# Side-chain changes in a nanobody against the heme-binding protein C330.03c

The target is the cytochrome b5 heme-binding domain of the uncharacterized *Schizosaccharomyces pombe* protein C330.03c.

Target sequence: PISVTAEELAKHCSPDDCWMAIRGKVYNVTAYLPYHPVGPKKILKHSGVDATKPYLKHHDWVNEEELLKTSFVGYLV

Starting nanobody, numbered sequentially like the target: QLQLVESGGGLVQAGGSMRLSCAASRNIFLIYMGWHRQAPGKQRELVAKIVGEKTDYADSVKGRFTISRDNTKNTVYLQMNSLKVEDTAVYYCAARALMSDENYWGQGTQVTVSS

In silico complex, binder last:
């Protein structure tokens, strides 16, 4: 498995290269942006950073691992 | 904007079956979906959810209700079997995008189970 530093993660914060970390795993969500129902700004707002806090706010009915399994990049270190 | 329209509700006798549909105005392939219900005088409660290929259910409906998705029709279904009077409620389709703290709701469809 690939290790991703916070510094490396932060480089991926644009509409054409968008990563985020959730619960210790880094995902490349670039391809998700065109299909996001309220537009790409909601995802870009959390790009390049650890987004675990906003995710946990709604943890009970969302399984990000299932939704994003094909977008996995590596583990946040 | 995403729009969700529920259909399939109505009157059914206890022990019967009913299938609800939720048609989405946009591709739902990459979003997570759920069915909620609200009985008179009660708070809205989650009934079933589907995230990717995984499904999950409230304890009160396990074994009786099945959620499924047809991505070719942008539609999510709730198959309700062995219906009980306690299942009487307005059923709402809901969707939530990753990193959004708001649900998108349909207008709801009434399900009435008579004894």
């Amino acid at each position: 498995p690939i290790s991703v530093t916070a510094e490396e993660l932060a480089k991926h914060c644009s509409p054409d290269d968008c990563w985020m970390a959730i619960r210790g795993k880094v995902y490349n969500v670039t391809a998700y942006l065109p299909y996001h129902p309220v537009g790409p700004k909601k995802i870009l707002k959390h790009s390049g950073v650890d987004a675990t806090k906003p995710y946990l706010k709604h943890h009970d009915w969302v399984n990000e691992e299932e939704l994003l399994k094909t977008s996995f990049v590596g583990y946040l270190v | 904007q995403l729009q969700l329209v529920e259909s399939g509700g109505g009157l059914v006798q206890a022990g019967g079956s009913m299938r609800l549909s939720c048609a989405a105005s946009r591709n739902i392939f990459l979003i997570y979906m759920g069915w909620h219900r609200q009985a008179p005088g009660k708070q809205r409660e989650l009934v079933a959810k589907i995230v990717g290929e995984k499904t999950d259910y409230a304890d009160s409906v396990k074994g009786r209700f099945t959620i499924s998705r047809d991505n070719t029709k942008n539609t999510v279904y709730l198959q309700m079997n062995s219906l009980k009077v306690e299942d009487t409620a307005v059923y709402y389709c809901a969707a939530r995008a990753l990193m959004s703290d708001e649900n998108y709701w349909g207008q709801g469809t009434q399900v009435t189970v008579s004894s």

All structures and binding outcomes described here are computational predictions rather than measurements.

## Leu98→Ile and Asn103→Phe

Both changes lie in the binder's CDR3. Leu98 packs against target Tyr55, Leu67 and Leu68 and makes a backbone hydrogen bond to target His36, while Asn103 grazes target Trp61. The candidate scores below the starting design, which remains the running best. No reliable pose emerges, so contacts cannot explain the loss.

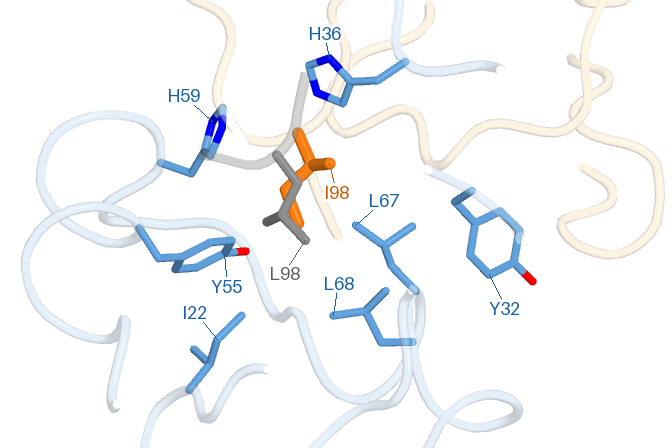
Leu98→Ile, with the old side chain in gray, the new one in orange, and target residues including Tyr55, Leu67 and Leu68 in blue. In every panel, a dashed line is a polar contact in that particular model; only those that persist from model to model count as bonds in the text.

## Leu30→His and Met99→Phe

Leu30 in CDR1 rests on target Tyr32 and Tyr35, and Met99 in CDR3 sits among target Met20, Ile43, His46 and Tyr55. Predicted binding is essentially unchanged, and neither change is kept. His30 retains both tyrosines. Phe99 trades target Ile43 for Ala51, Pro54 and a backbone hydrogen bond to His59, while binder Leu98 loses target Leu67 and Leu68. Gains and losses may cancel.

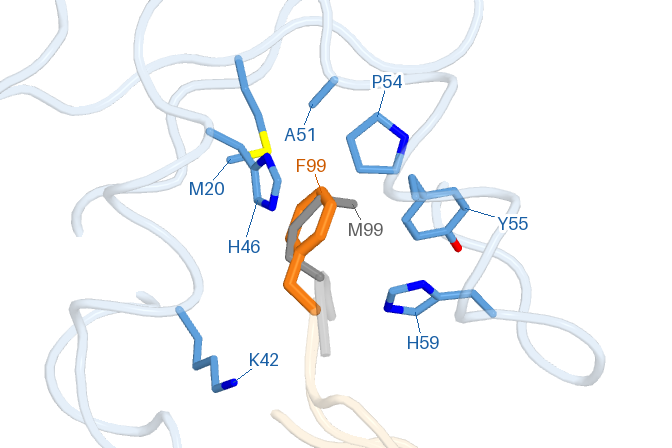
Met99→Phe among target Met20, His46, Ala51, Pro54 and Tyr55.

## Tyr32→Phe and Leu98→Ser

The binder's Tyr32, in CDR1, contacts target Trp61, Val62 and Leu67, and Leu98 lies against target Tyr55, Leu67 and Leu68. This candidate is predicted to bind worse than the running best and cannot be placed with confidence. Serine may be too small and polar for those neighbors, although its effect is not isolated.

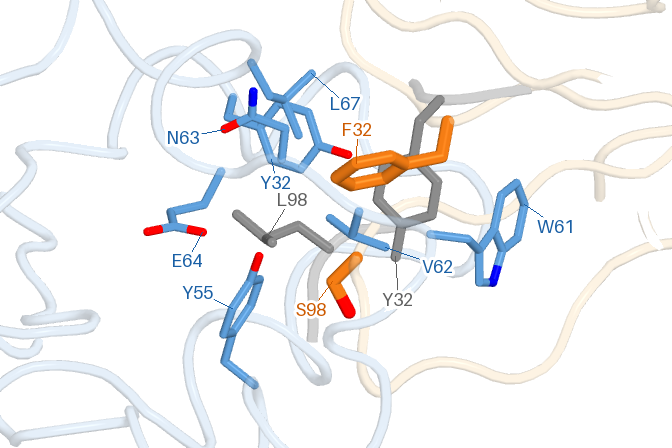
Leu98→Ser and Tyr32→Phe laid onto the earlier design's pose, with target Tyr55, Trp61, Val62 and Leu67.

## Arg26→Tyr and Leu98→Gln

Arg26 in CDR1 only brushes target Pro34, His36 and Pro37, whereas Leu98 engages the nonpolar patch around target Leu67. The calculation disfavors the pair and leaves the pose uncertain. Burying glutamine's polar amide in place of leucine is one plausible cost.

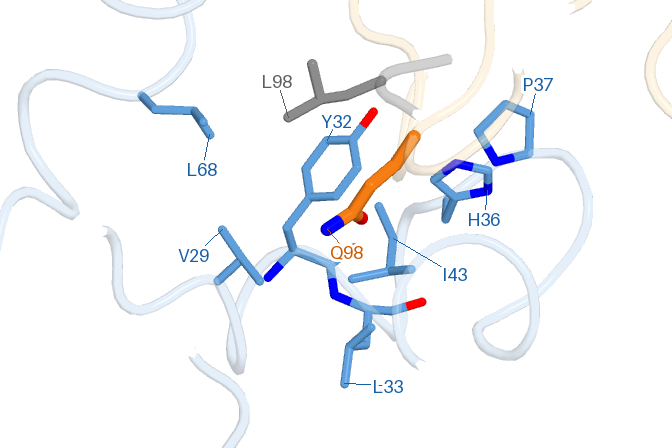
Leu98→Gln laid onto the earlier design's pose, near target Val29, Tyr32, Ile43 and Leu68.

## Tyr32→Ala and Arg96→Asn

Binder Tyr32 covers target Trp61, Val62 and Leu67, while Arg96 in CDR3 has only marginal contact with target His58 and Trp61. Predicted binding is greatly improved, and this candidate becomes the running best.

Ala32 keeps only target Val62. Asn96 hydrogen-bonds to target His59 and the His58 backbone, and packs against His59, Trp61 and Val62. Binder His36, Leu46 and Ala94 also gain contact with target Trp61. Removing the tyrosine ring may let this target loop settle closer to the nanobody, though the two changes are not tested separately.

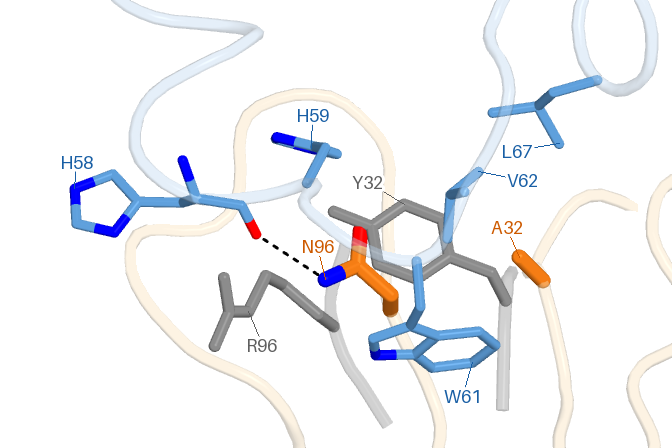
Arg96→Asn and Tyr32→Ala beside target His58, His59, Trp61 and Val62.

## Leu30→Arg and Asp101→Glu

Leu30 lies on target Tyr32 and Tyr35. Asp101 in CDR3 forms a salt bridge with target Lys42 and a backbone hydrogen bond to target His58. The candidate scores above the running best and replaces it.

Arg30 keeps both tyrosines and adds target Ala31. Glu101 retains the aspartate's interactions, packs against His58 and forms a further salt bridge with target Lys45. Longer side chains plausibly help at either position by reaching more partners.

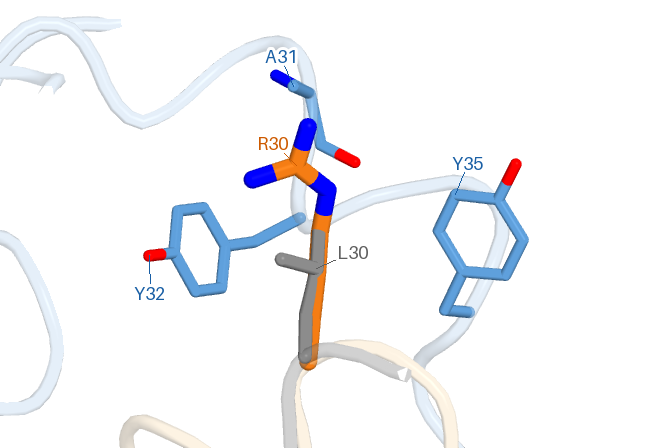
Leu30→Arg against target Ala31, Tyr32 and Tyr35.

## Asn96→Gln and Leu98→Lys

Asn96 hydrogen-bonds to target His58 and His59. Leu98 now occupies a pocket of target Val29, Tyr32, Ile43, Tyr55, Leu67 and Leu68. Predicted binding is sharply reduced, and no dependable pose is found. A charge in this hydrophobic pocket is a likely cause, though the longer amide at 96 could contribute.

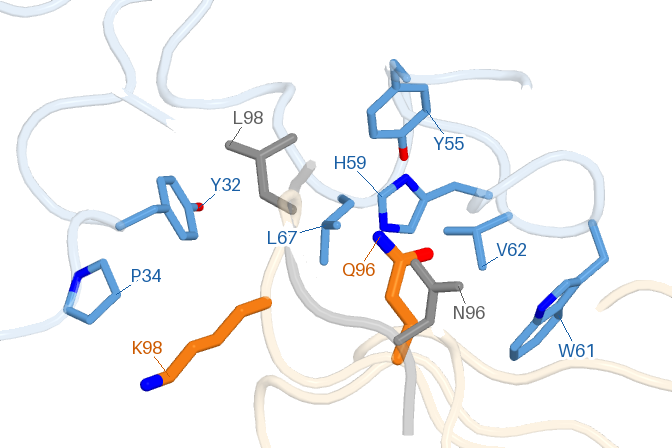
Leu98→Lys and Asn96→Gln with target Tyr32, Tyr55, His59, Trp61 and Leu67.

## Phe29→Glu and Glu101→Asp

Phe29 in CDR1 touches target Tyr35, and Glu101 pairs with target Lys42 and Lys45. The candidate scores about level with the running best, which stays in place. Glu29 still meets Tyr35, while Asp101 keeps Lys42 but loses Lys45. Neither the ring nor the extra salt bridge appears essential, unless the changes offset each other.

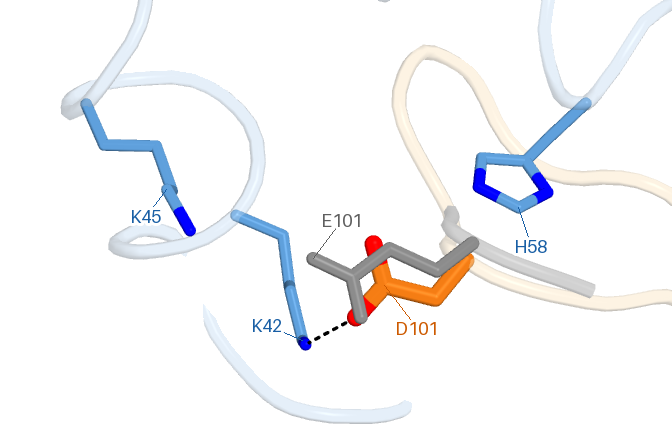
Glu101→Asp near target Lys42, Lys45 and His58.

## Lys49→Leu and Ala95→Phe

Lys49 in CDR2 lies against target Trp61, hydrogen-bonds to its backbone and forms a salt bridge with target Glu66. Ala95 in CDR3 scarcely reaches Trp61. The calculation strongly disfavors this candidate.

Leu49 preserves the packing but neither polar interaction. Phe95 meets target Pro37 and Val38, while binder Asn27 and Phe29 lose target Tyr35. The penalty may reflect the missing amine, displacement of CDR1 by the new ring, or both.

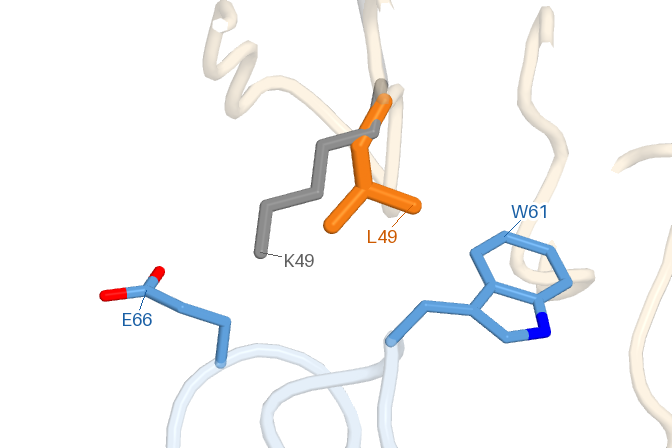
Lys49→Leu beside target Trp61 and Glu66.

## Leu98→Ser and Asn103→Phe

Leu98 fills the hydrophobic pocket, and in the running best Asn103 both touches and hydrogen-bonds to target Trp61. The candidate is predicted to bind far worse. No trustworthy pose is available, but serine would presumably leave the pocket underfilled, and phenylalanine cannot supply the side-chain hydrogen bond.

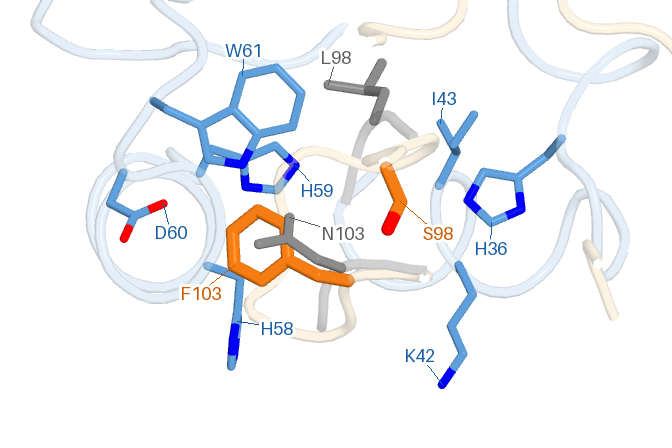
Leu98→Ser and Asn103→Phe laid onto the earlier design's pose, with target His36, Ile43, His59 and Trp61.

## Met33→Phe and Leu98→Lys

Met33 in CDR1 makes glancing contact with target Trp61, while Leu98 is surrounded by aliphatic and aromatic target residues. This pair scores far below the running best and yields no credible pose. Both candidates carrying Lys98 fare similarly despite different accompanying changes, which suggests that the pocket tolerates lysine poorly.

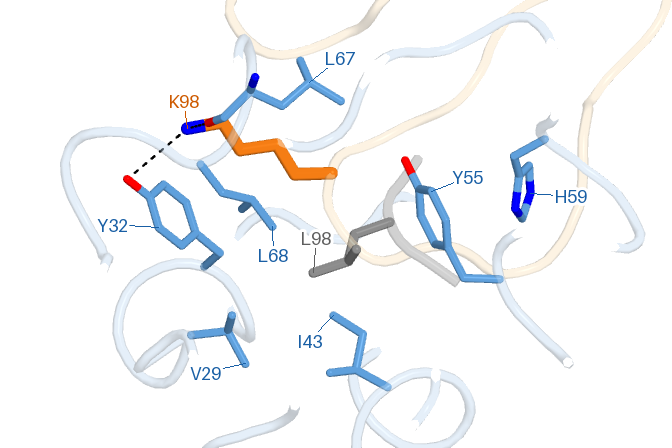
Leu98→Lys among target Val29, Tyr32, Ile43, Tyr55, Leu67 and Leu68.

## Met99→Phe and Glu101→Asp

Met99 contacts target Met20, Ile43, His46, Pro54 and Tyr55, and Glu101 bridges target Lys42 and Lys45. Predicted binding is greatly reduced.

Phe99 gains target Ile22 and Ala51 but loses Pro54, and Asp101 gives up Lys45. The salt bridge from binder Lys54 to target Glu66 also disappears. Since Asp101 is tolerated alongside Glu29, suspicion falls on the rigid ring at 99, which may fit less easily than flexible methionine.

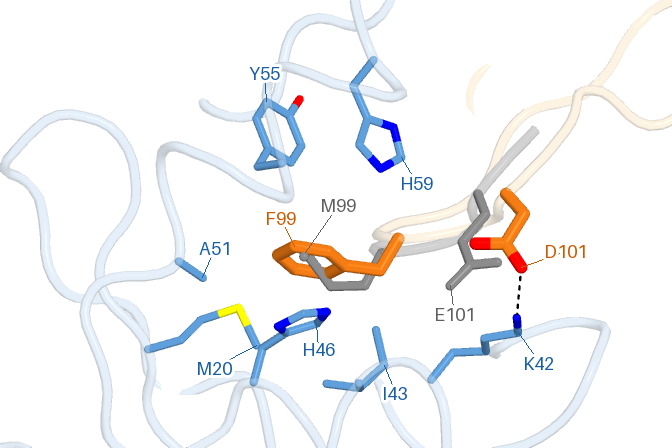
Met99→Phe and Glu101→Asp with target Met20, Lys42, Ile43, His46 and Tyr55.

## Arg26→Tyr and Gly34→Tyr

In CDR1, Arg26 now hydrogen-bonds to the backbone of target Pro37, and Gly34 lies just within reach of target Trp61. The candidate scores below the running best.

Tyr26 rests on Pro37 without that bond, and Tyr34 touches and hydrogen-bonds to target Asp60. The pose shifts, creating contacts elsewhere but separating binder Asn27 and Phe29 from target Tyr35. Added bulk at 34 may force this rearrangement.

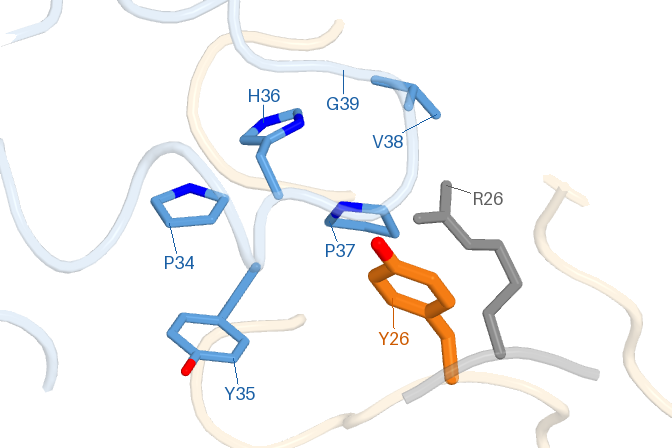
Arg26→Tyr beside target Tyr35, His36, Pro37 and Val38.

## Arg30→His and Met99→Phe

Arg30 spans target Ala31, Tyr32 and Tyr35, while Met99 sits in the site lined by target Met20, Ile43 and Tyr55. The calculation heavily disfavors the pair.

His30 loses Ala31, Phe99 exchanges Ile43 for target Ala51, and binder Lys54 again loses its salt bridge. The same two residues are neutral in the starting design, so their cost appears to depend on context, perhaps because the running best has a closer fit to disturb.

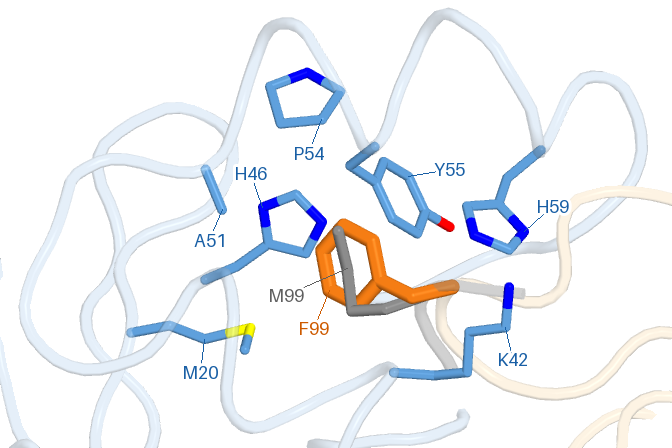
Met99→Phe with target Met20, His46, Ala51, Tyr55 and His59.

## Phe29→Glu and Asn96→Arg

Phe29 leans on target Tyr35. Asn96 hydrogen-bonds to target His58 and His59 and also contacts Trp61 and Val62. Predicted binding is improved, making this candidate the running best.

Glu29 only skims Tyr35. Arg96, the starting residue, keeps the packing and the bond to the His58 backbone but not the bond to His59. These contacts do not explain the gain. The result does suggest that Ala32, more than Asn96, underlies the earlier large improvement.

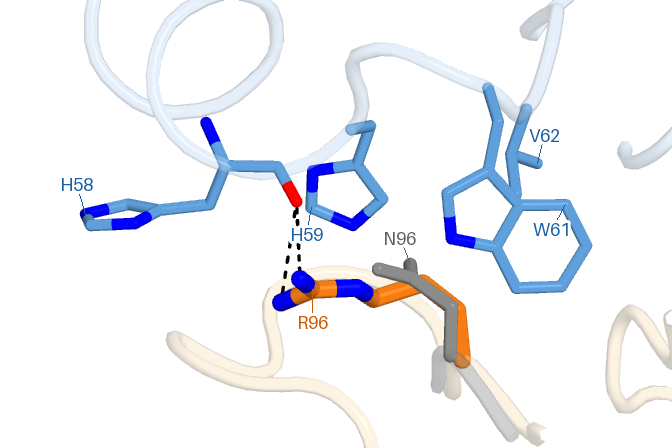
Asn96→Arg against target His58, His59, Trp61 and Val62.

## Ala95→Tyr and Asn103→Ile

Ala95 has little contact with target Trp61, whereas Asn103 packs against it and forms a hydrogen bond. The candidate is predicted to bind much worse than the running best.

Ile103 keeps the packing without the bond. Tyr95 meets target Pro37, which binder Leu2 loses, and CDR1 contacts with target Ala31 and Tyr35 are trimmed. As with Phe95, a ring may crowd this edge, although the lost hydrogen bond could matter as much.

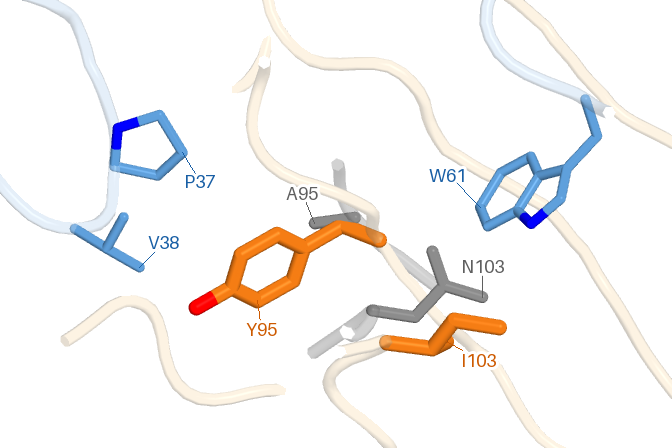
Ala95→Tyr and Asn103→Ile with target Pro37, Val38 and Trp61.

## Phe29→Glu, Leu30→Arg, Tyr32→Ala and Asp101→Glu together

The best design overall carries these four changes, with position 96 returned to arginine. It is predicted to bind far better than the start, and its interface is modelled with confidence.

Final sequence: QLQLVESGGGLVQAGGSMRLSCAASRNIERIAMGWHRQAPGKQRELVAKIVGEKTDYADSVKGRFTISRDNTKNTVYLQMNSLKVEDTAVYYCAARALMSEENYWGQGTQVTVSS

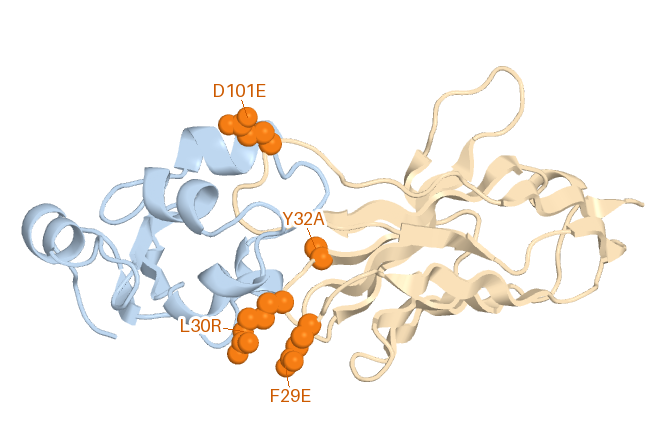
The whole final complex, with the target in pale blue, the binder in pale orange and side chains that differ from the start as orange spheres.

The predictions favor a CDR3 that places Leu98 in the hydrophobic pocket around target Tyr55, Leu67 and Leu68, with flexible Met99 beside target Met20 and His46. Around the target's His58 to Val62 segment, they favor a small residue at binder position 32, arginine or asparagine at 96, and hydrogen-bonding side chains at 49 and 103, here lysine and asparagine. At the edges, Arg30 suits the target's tyrosines, an acidic residue at 101 is accommodated near target Lys42 and His58, and position 29 needs no ring. The final model lacks the Glu101 salt bridges, so these appear secondary.

The calculation disfavors every candidate that replaces Leu98, even with isoleucine. It also disfavors those with aromatic bulk at 34 or 95, nonpolar residues at 49 or 103, tyrosine at 26, or, in the improved designs, phenylalanine at 99. Because all changes come in pairs, each single-position preference remains an inference.